The target is the large ribosomal subunit protein eL22 from Cyanidiaceae.

Target sequence: MLAKTKKGSGTKKASNRRFVLDCSAPVGDAILDTASLEKFLQDRIKVNGKVGQLGDVVAVTRDGRTRITVLTRVPFSKRYLKYLAKKYLKKQQLRDFLRVVATGPDTYELRYFSIHDEDVEKDQEDMEDEE

Starting nanobody, numbered sequentially rather than by an antibody scheme: QVQLVESGGGLVQAGGSLRLSCAASGSDFRLVLAGWYRQAPGKQRELVAVIIGEVKTRYADSVEGRSTISSDNAKNTVYLQLSSLKPEDTAVYYCNALPRELTPPGPRPHYWGQGTQVTVSS

Here is the predicted structure of the unmutated complex.
Amino acid sequence: MLAKTKKGSGTKKASNRRFVLDCSAPVGDAILDTASLEKFLQDRIKVNGKVGQLGDVVAVTRDGRTRITVLTRVPFSKRYLKYLAKKYLKKQQLRDFLRVVATGPDTYELRYFSIHDEDVEKDQEDMEDEE
Amino acid sequence: QVQLVESGGGLVQAGGSLRLSCAASGSDFRLVLAGWYRQAPGKQRELVAVIIGEVKTRYADSVEGRSTISSDNAKNTVYLQLSSLKPEDTAVYYCNALPRELTPPGPRPHYWGQGTQVTVSS
């Protein structure tokens, strides 16, 4: 059965989704490589509670040097992508410098942290920032 | 407003060392991301080294093992130590920095210095 901690009612519909993670800024500054991020996502995305089970229901690909696209045929929330992106930034020791910012309904962008942003970004209690 | 001033360039013999400095001046800022780039005659500007948060560094393959980037927050200064210099290291070296208070979102340009010439003779 589906795990506890439901992701909301929108995940009940079995529909194809396309998410984009735009890494233009940190790639342009040579502190992030999308090939590394692509592999991290391919290795860490869980399907039915298990990693490494992407099969043909989740595809992670690069679009140019600076963007990652995630295509899904299973319930997969935009917030789950944000969580994994933050986890990657922490592994790369970049979490204190880069934010994962929603820039559209299915799009995130990695942006540098500013002084005005540091008081609103909370890691642990920020996990359910959906409607 | 932030201004960057490079220093430490000059003429050096092959096998020698140089320490380049990039002093950032202005008010109410902190350096978050800084880097050194170089441009040799007839070539495109290329990354030499980058540092973010005083701890995470990355180096171009051509200088890895022969260079060290570091920063001193108290002086708002970024350093590039070059050693075992070769004639192919001859270039204008540019400092690039992104101050915290002036960090707009997107691919906006960072601040750049005017460059300092490094010439390595054989």

Every structure and binding outcome below is computed, not measured.

## Design 1

Q: Would K56→T with R58→I in the binder help or hurt the interaction with the target?

A: Hurt, by prediction. In CDR2, K56 lies against target Q92 and L94 and hydrogen-bonds to the Q92 backbone, while R58 rests on target I31 and bonds to the A30 backbone. The variant has no reliable pose. Shorter side chains probably cannot make those bonds, though neither substitution is tested alone. The starting nanobody remains the working design.

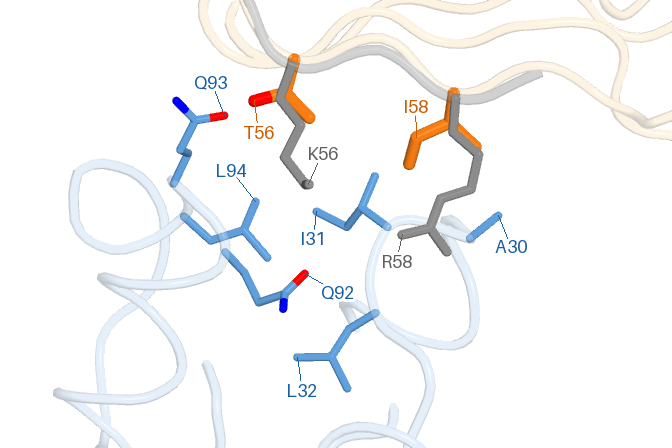
K56→T and R58→I laid onto the earlier pose near target A30, I31, Q92 and L94, with old side chains gray, new ones orange and target residues blue. In every panel, a dashed line is a polar contact in that particular model; the text follows the consensus of the predictions, so the two can differ.

## Design 2

Q: Does I52→F with G53→S improve binding, or is it a liability?

A: It's a predicted liability. Binder I52 sits against the hydrophobic target residues L94 and F97, and G53 just grazes F97. After the change, the binder cannot be placed with confidence. A ring and an added side chain may crowd this patch.

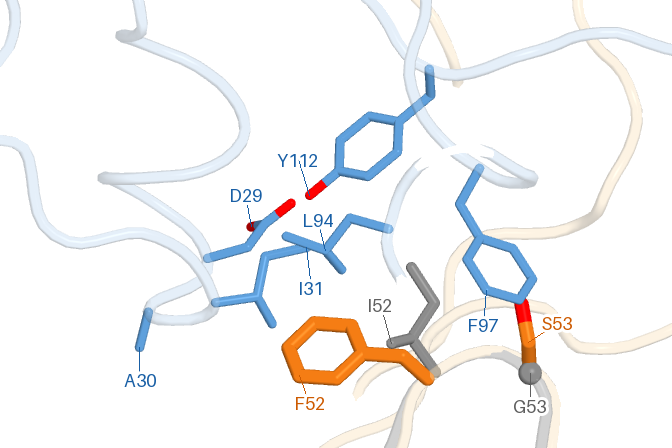
I52→F and G53→S laid onto the earlier pose near target I31, L94 and F97.

## Design 3

Q: Briefly: L33→M with K56→R, and binding?

A: The pair is predicted to impair it. L33, in CDR1, touches target D29. Arginine keeps the charge K56 brings to target Q92, yet no dependable pose emerges, so the contacts cannot show which substitution is responsible.

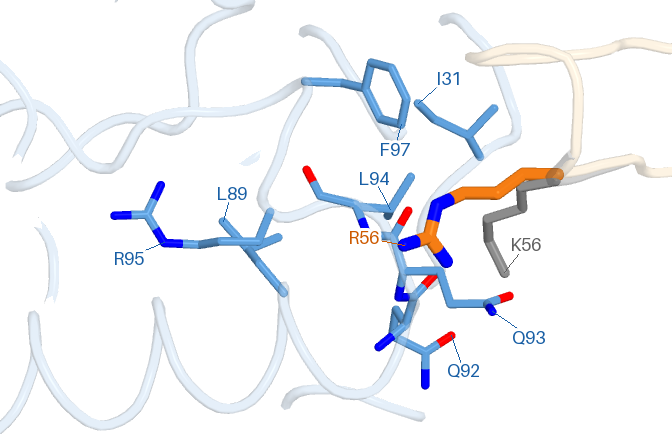
K56→R laid onto the earlier pose near target Q92, Q93 and L94.

## Design 4

Q: Is the R100→M, E101→P variant worth synthesizing if the goal is tighter binding?

A: No, it is predicted to bind worse. In CDR3, R100 forms a salt bridge with target E118, and E101 leans on target I115. Methionine cannot pair charges and proline restricts the backbone. Either might explain why the pose becomes uncertain.

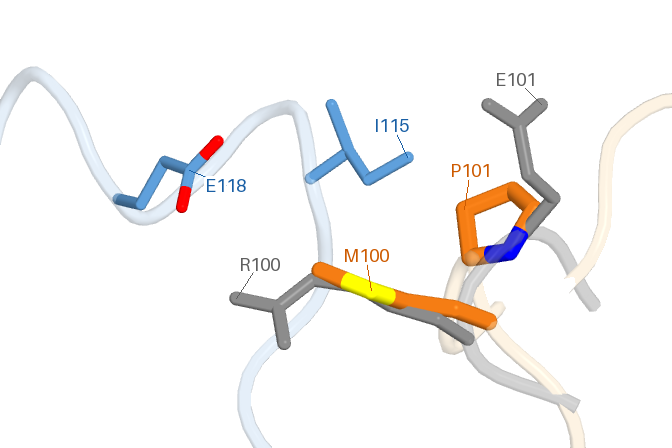
R100→M and E101→P laid onto the earlier pose near target I115 and E118.

## Design 5

Q: Would K56→V alone help or hurt?

A: Help, in the model. Valine gives up lysine's hydrogen bond to the target Q92 backbone and settles against target Q93 and L94. A compact hydrophobic side chain seems to suit this loop better than a long charged one. Elsewhere, binder R108 gains a salt bridge with target D29, while binder L98 leaves target Y112 and H110 no longer rests on D29. This becomes the working design.

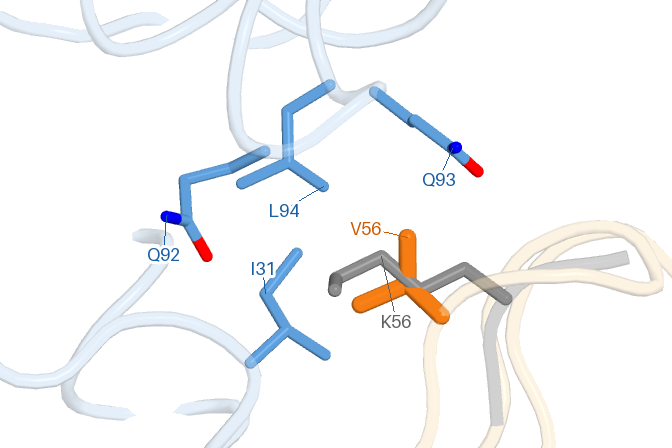
K56→V beside target Q92, Q93 and L94.

## Design 6

Q: Does L33→Y improve binding, or is it a liability?

A: It's a severe liability in the prediction. Binder L33 lies against target D29, and with tyrosine there no trustworthy pose is found. The larger ring probably does not fit beside the residue that R108 now pairs with.

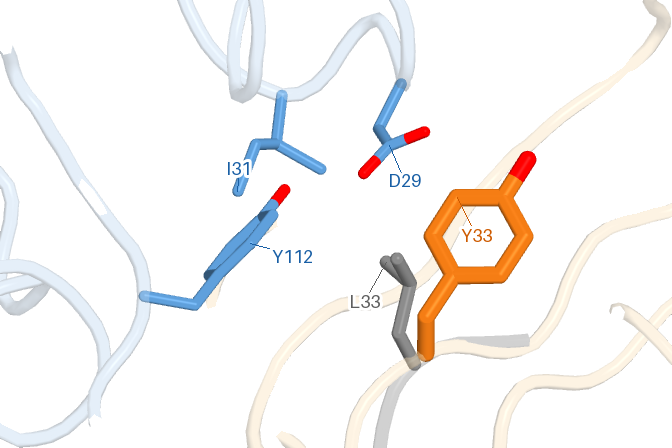
L33→Y laid onto the earlier pose near target D29, I31 and Y112.

## Design 7

Q: Briefly: I52→L with E101→P, and binding?

A: Predicted binding improves. L52 touches target I31 and F97, as isoleucine does in the working design, while P101 only brushes target S114 and I115, loosening glutamate's contact with I115. The gains lie nearby: binder L33 reaches target I31, V56 reaches F97, and R58 hydrogen-bonds to the I31 backbone. Leucine's different branching may let CDR2 seat more closely, but the credit cannot be divided. Both substitutions enter the working design.

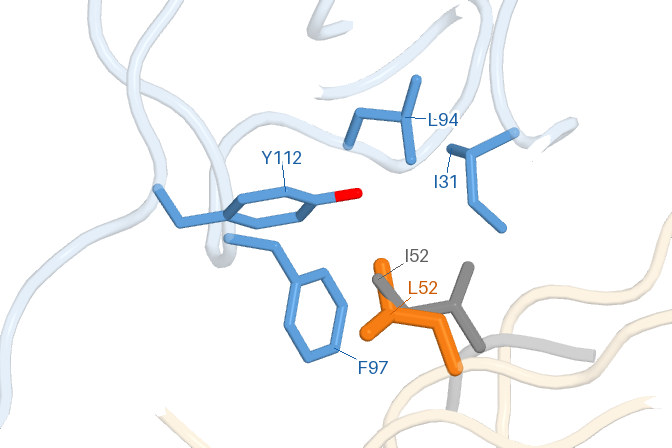
I52→L among target I31, L94, F97 and Y112.

## Design 8

Q: Is the V56→L, P101→E variant worth making for tighter binding?

A: No, modelled binding is weaker. V56 spans target Q93, L94 and F97, whereas leucine keeps only L94. Binder V50 also loses target A30, and R58 loses its hydrogen bond to target Q92. Position 101 skims target S114 and I115 either way, so the likelier cause is the longer leucine holding CDR2 away.

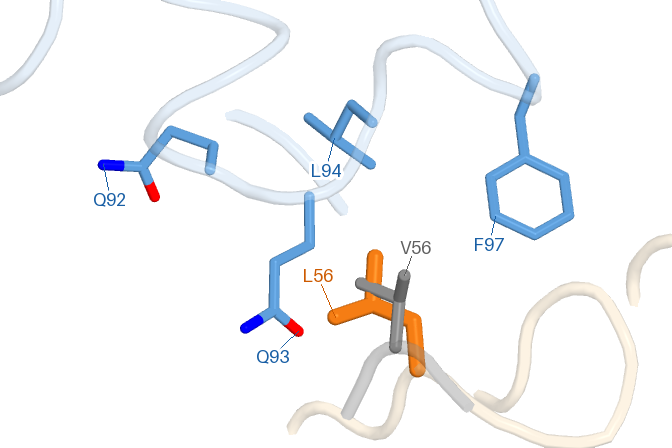
V56→L beside target Q92, Q93, L94 and F97.

## Design 9

Q: Would L33→M with V56→A help or hurt?

A: Hurt badly, according to the prediction. Binder L33 covers target D29 and I31, and V56 covers target Q93, L94 and F97. The variant has no credible pose. Alanine may be too small for its patch, and methionine too flexible to stand in for leucine.

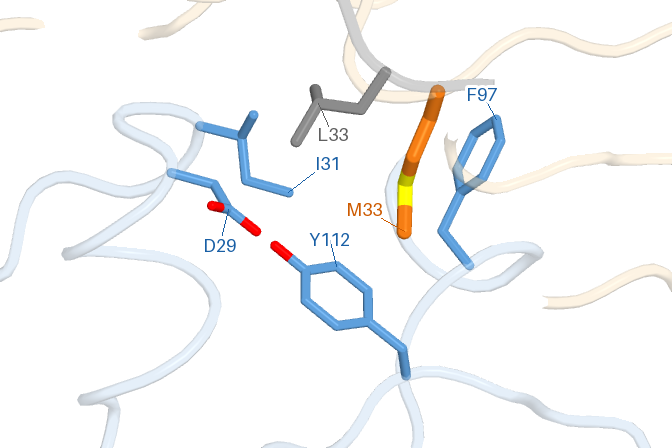
L33→M near target D29, I31, F97 and Y112.

## Design 10

Q: Does P101→Q with H110→K improve binding, or is it a liability?

A: It improves predicted binding. Binder H110 has no steady contact in the working design, but lysine forms a salt bridge with target D29, joining R108. Q101, like proline, only grazes target I115, and binder T103 gains contact with target Y112. Lysine's reach and dependable positive charge are the plausible cause, although it is not tested alone. The working design now carries both substitutions.

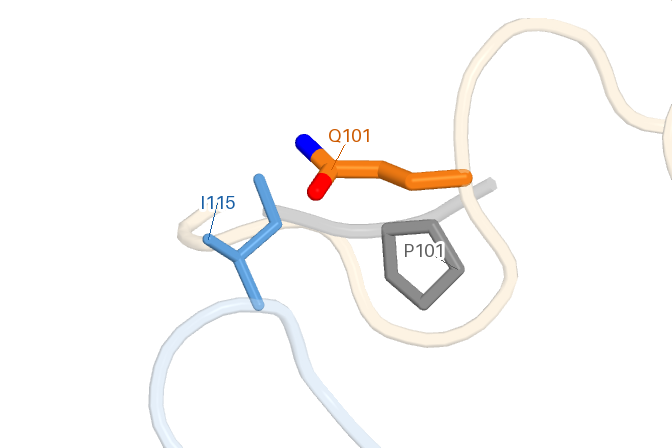
P101→Q near target I115, with the old binder laid onto the new pose.

## Design 11

Q: Briefly: R108→Y and binding?

A: It sharply impairs predicted binding. The salt bridge from binder R108 to target D29 disappears, and tyrosine makes only glancing contact with target Y112. The binder shifts: V56 leaves target Q93 and F97, and R58 loses its bond to the Q92 backbone. This CDR3 charge pair seems to help hold CDR2 in place too.

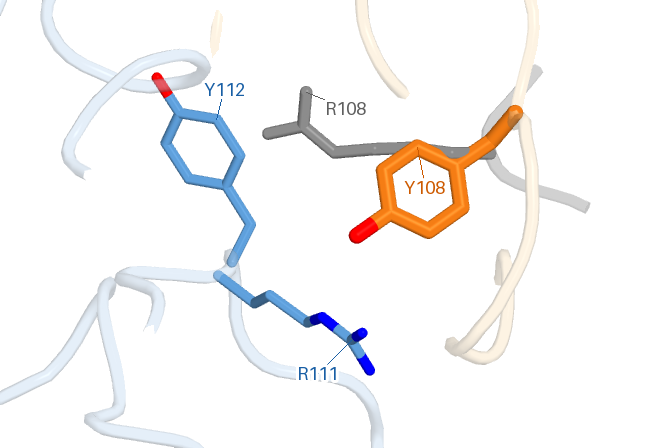
R108→Y near target R111 and Y112, with the old binder laid onto the new pose.

## Design 12

Q: Is the Q101→P, R108→Y variant worth synthesizing?

A: No, it is expected to bind far worse. Position 101 loses its faint contact with target I115, position 108 loses target D29, and neither finds a steady partner. Binder L98 picks up target Y112 and R100 picks up I115, but L102 and T103 leave Y112 and R58 loses a bond to Q92. Since R108→Y alone is so costly, it probably accounts for most of this.

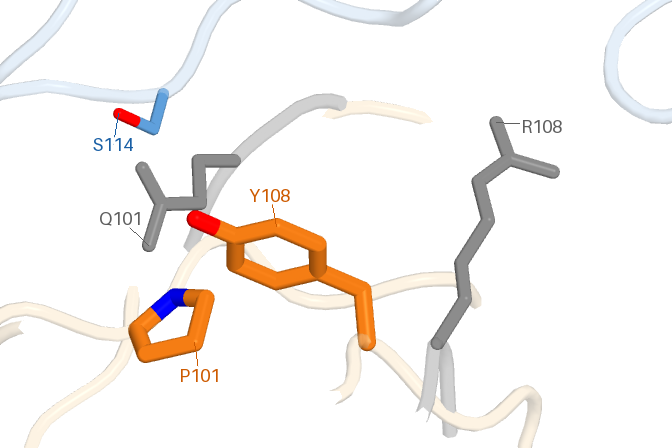
Q101→P and R108→Y near target S114, with the old binder laid onto the new pose.

## Design 13

Q: Would R108→F help or hurt?

A: Hurt greatly, in the model. Phenylalanine does settle against target Y112, and binder R100 reaches target I115. However, position 108 no longer pairs with D29, binder L102 and T103 come off Y112, and R58 comes off I31. An aromatic contact appears to be a poor trade for the salt bridge.

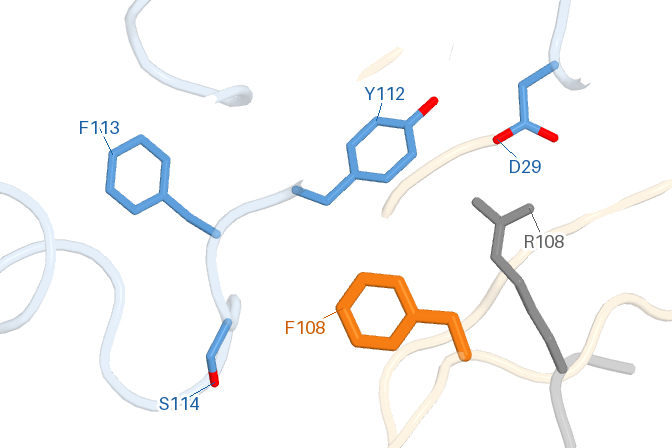
R108→F near target D29, Y112, F113 and S114.

## Design 14

Q: Does L98→K with R100→Q improve binding, or is it a liability?

A: It's a liability, by prediction. Neither binder residue has a steady contact beforehand. K98 now forms a salt bridge with target D29, while Q100 hydrogen-bonds to the target F113 backbone and touches I115. Meanwhile binder L102 and T103 lose target Y112, and R58 loses a bond to Q92. The new contacts may come from a CDR3 arrangement that sacrifices more useful ones.

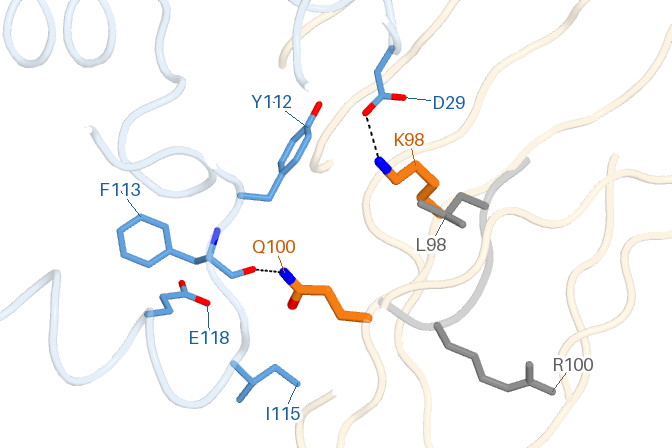
L98→K and R100→Q near target D29, Y112, F113 and I115.

## Design 15

Q: Briefly: R100→Q alone, and binding?

A: It impairs computed binding. Glutamine meets target I115 where arginine has no steady partner, and binder L52 gains target Y112, but binder L102 loses Y112. The contacts do not fully explain the drop. It does show that design 14's decline need not come from K98.

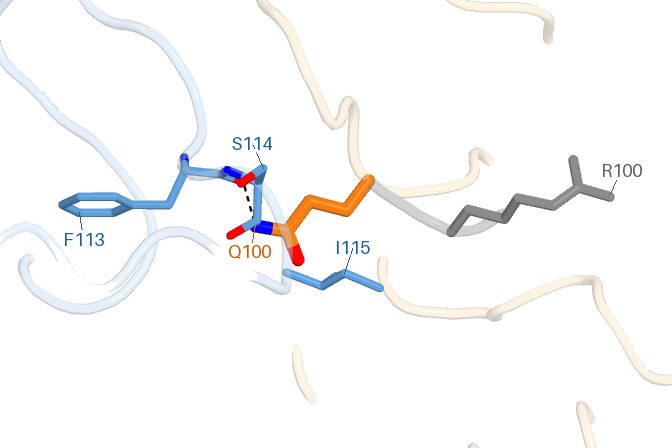
R100→Q near target F113, S114 and I115, with the old binder laid onto the new pose.

## Design 16

Q: Is the R100→Q, R108→F variant worth making for tighter binding?

A: No, predicted binding is much weaker. Q100 merely brushes target F113 and S114, and F108 gives up the D29 salt bridge without a steady replacement. The pose moves, bringing binder L98 to target Y112 and P105 to target H116, while R58 loses I31 and its bonds to Q92. Each substitution is unfavorable alone, and neither rescues the other.

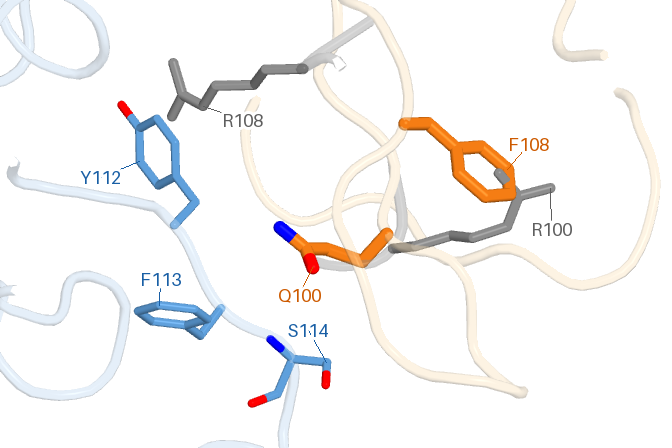
R100→Q and R108→F near target Y112, F113 and S114, with the old binder laid onto the new pose.

## Design 17

Q: Would L33→I with L52→I help or hurt?

A: Hurt badly, the prediction says. Both binder leucines touch target I31, with L33 also against D29 and L52 against F97. Their isomers leave the binder without a reliable pose, suggesting that shape matters as well as hydrophobicity. Earlier working designs tolerate I52, which casts more suspicion on I33, though neither is isolated here.

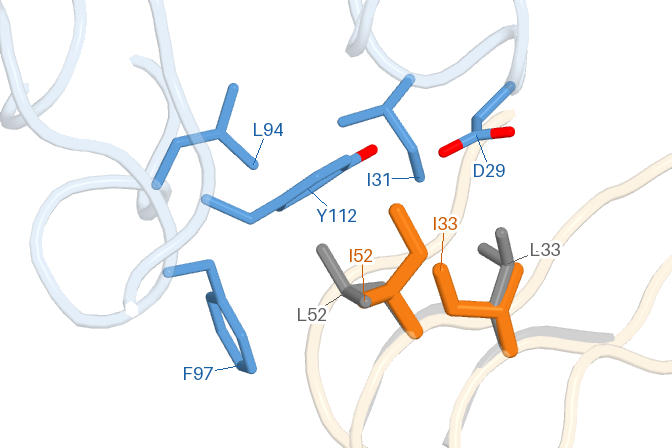
L33→I and L52→I laid onto the earlier pose near target D29, I31 and F97.

## What the target wants

Design 10 is the best overall, carrying I52→L, K56→V, E101→Q and H110→K relative to the start. Its predicted binding is far better, and its interface is modelled with confidence.

Final sequence: QVQLVESGGGLVQAGGSLRLSCAASGSDFRLVLAGWYRQAPGKQRELVAVILGEVVTRYADSVEGRSTISSDNAKNTVYLQLSSLKPEDTAVYYCNALPRQLTPPGPRPKYWGQGTQVTVSS

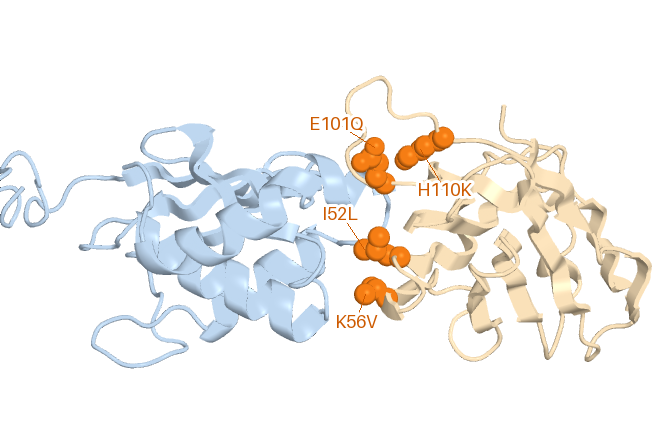
The final complex, with the target pale blue, the binder pale orange and side chains that differ from the start as orange spheres.

The predictions favor positive charge at target D29, supplied by binder R108 and K110. Every design with an aromatic residue at 108 fares far worse, while adding K98 does not rescue a variant carrying Q100.

Across target A30, I31, L94 and F97, they favor closely fitting aliphatic side chains: binder L33, L47, V50, L52 and V56. Valine beats lysine at 56, and designs with a larger or smaller side chain there do worse, though always alongside another substitution. Every design that replaces L33 loses a reliable pose. Beside this patch, binder R58 supplies hydrogen bonds to target Q92 and the I31 backbone.

In CDR3, the predictions favor keeping L102 and T103 against target Y112, with T103 bonded to the target F113 backbone. R100 is best retained despite having no steady contact, while position 101 appears more tolerant. Avoid added bulk at 33 and 56, loss of charge at 108, and new contacts that come at the expense of those made by R58, L102 and T103.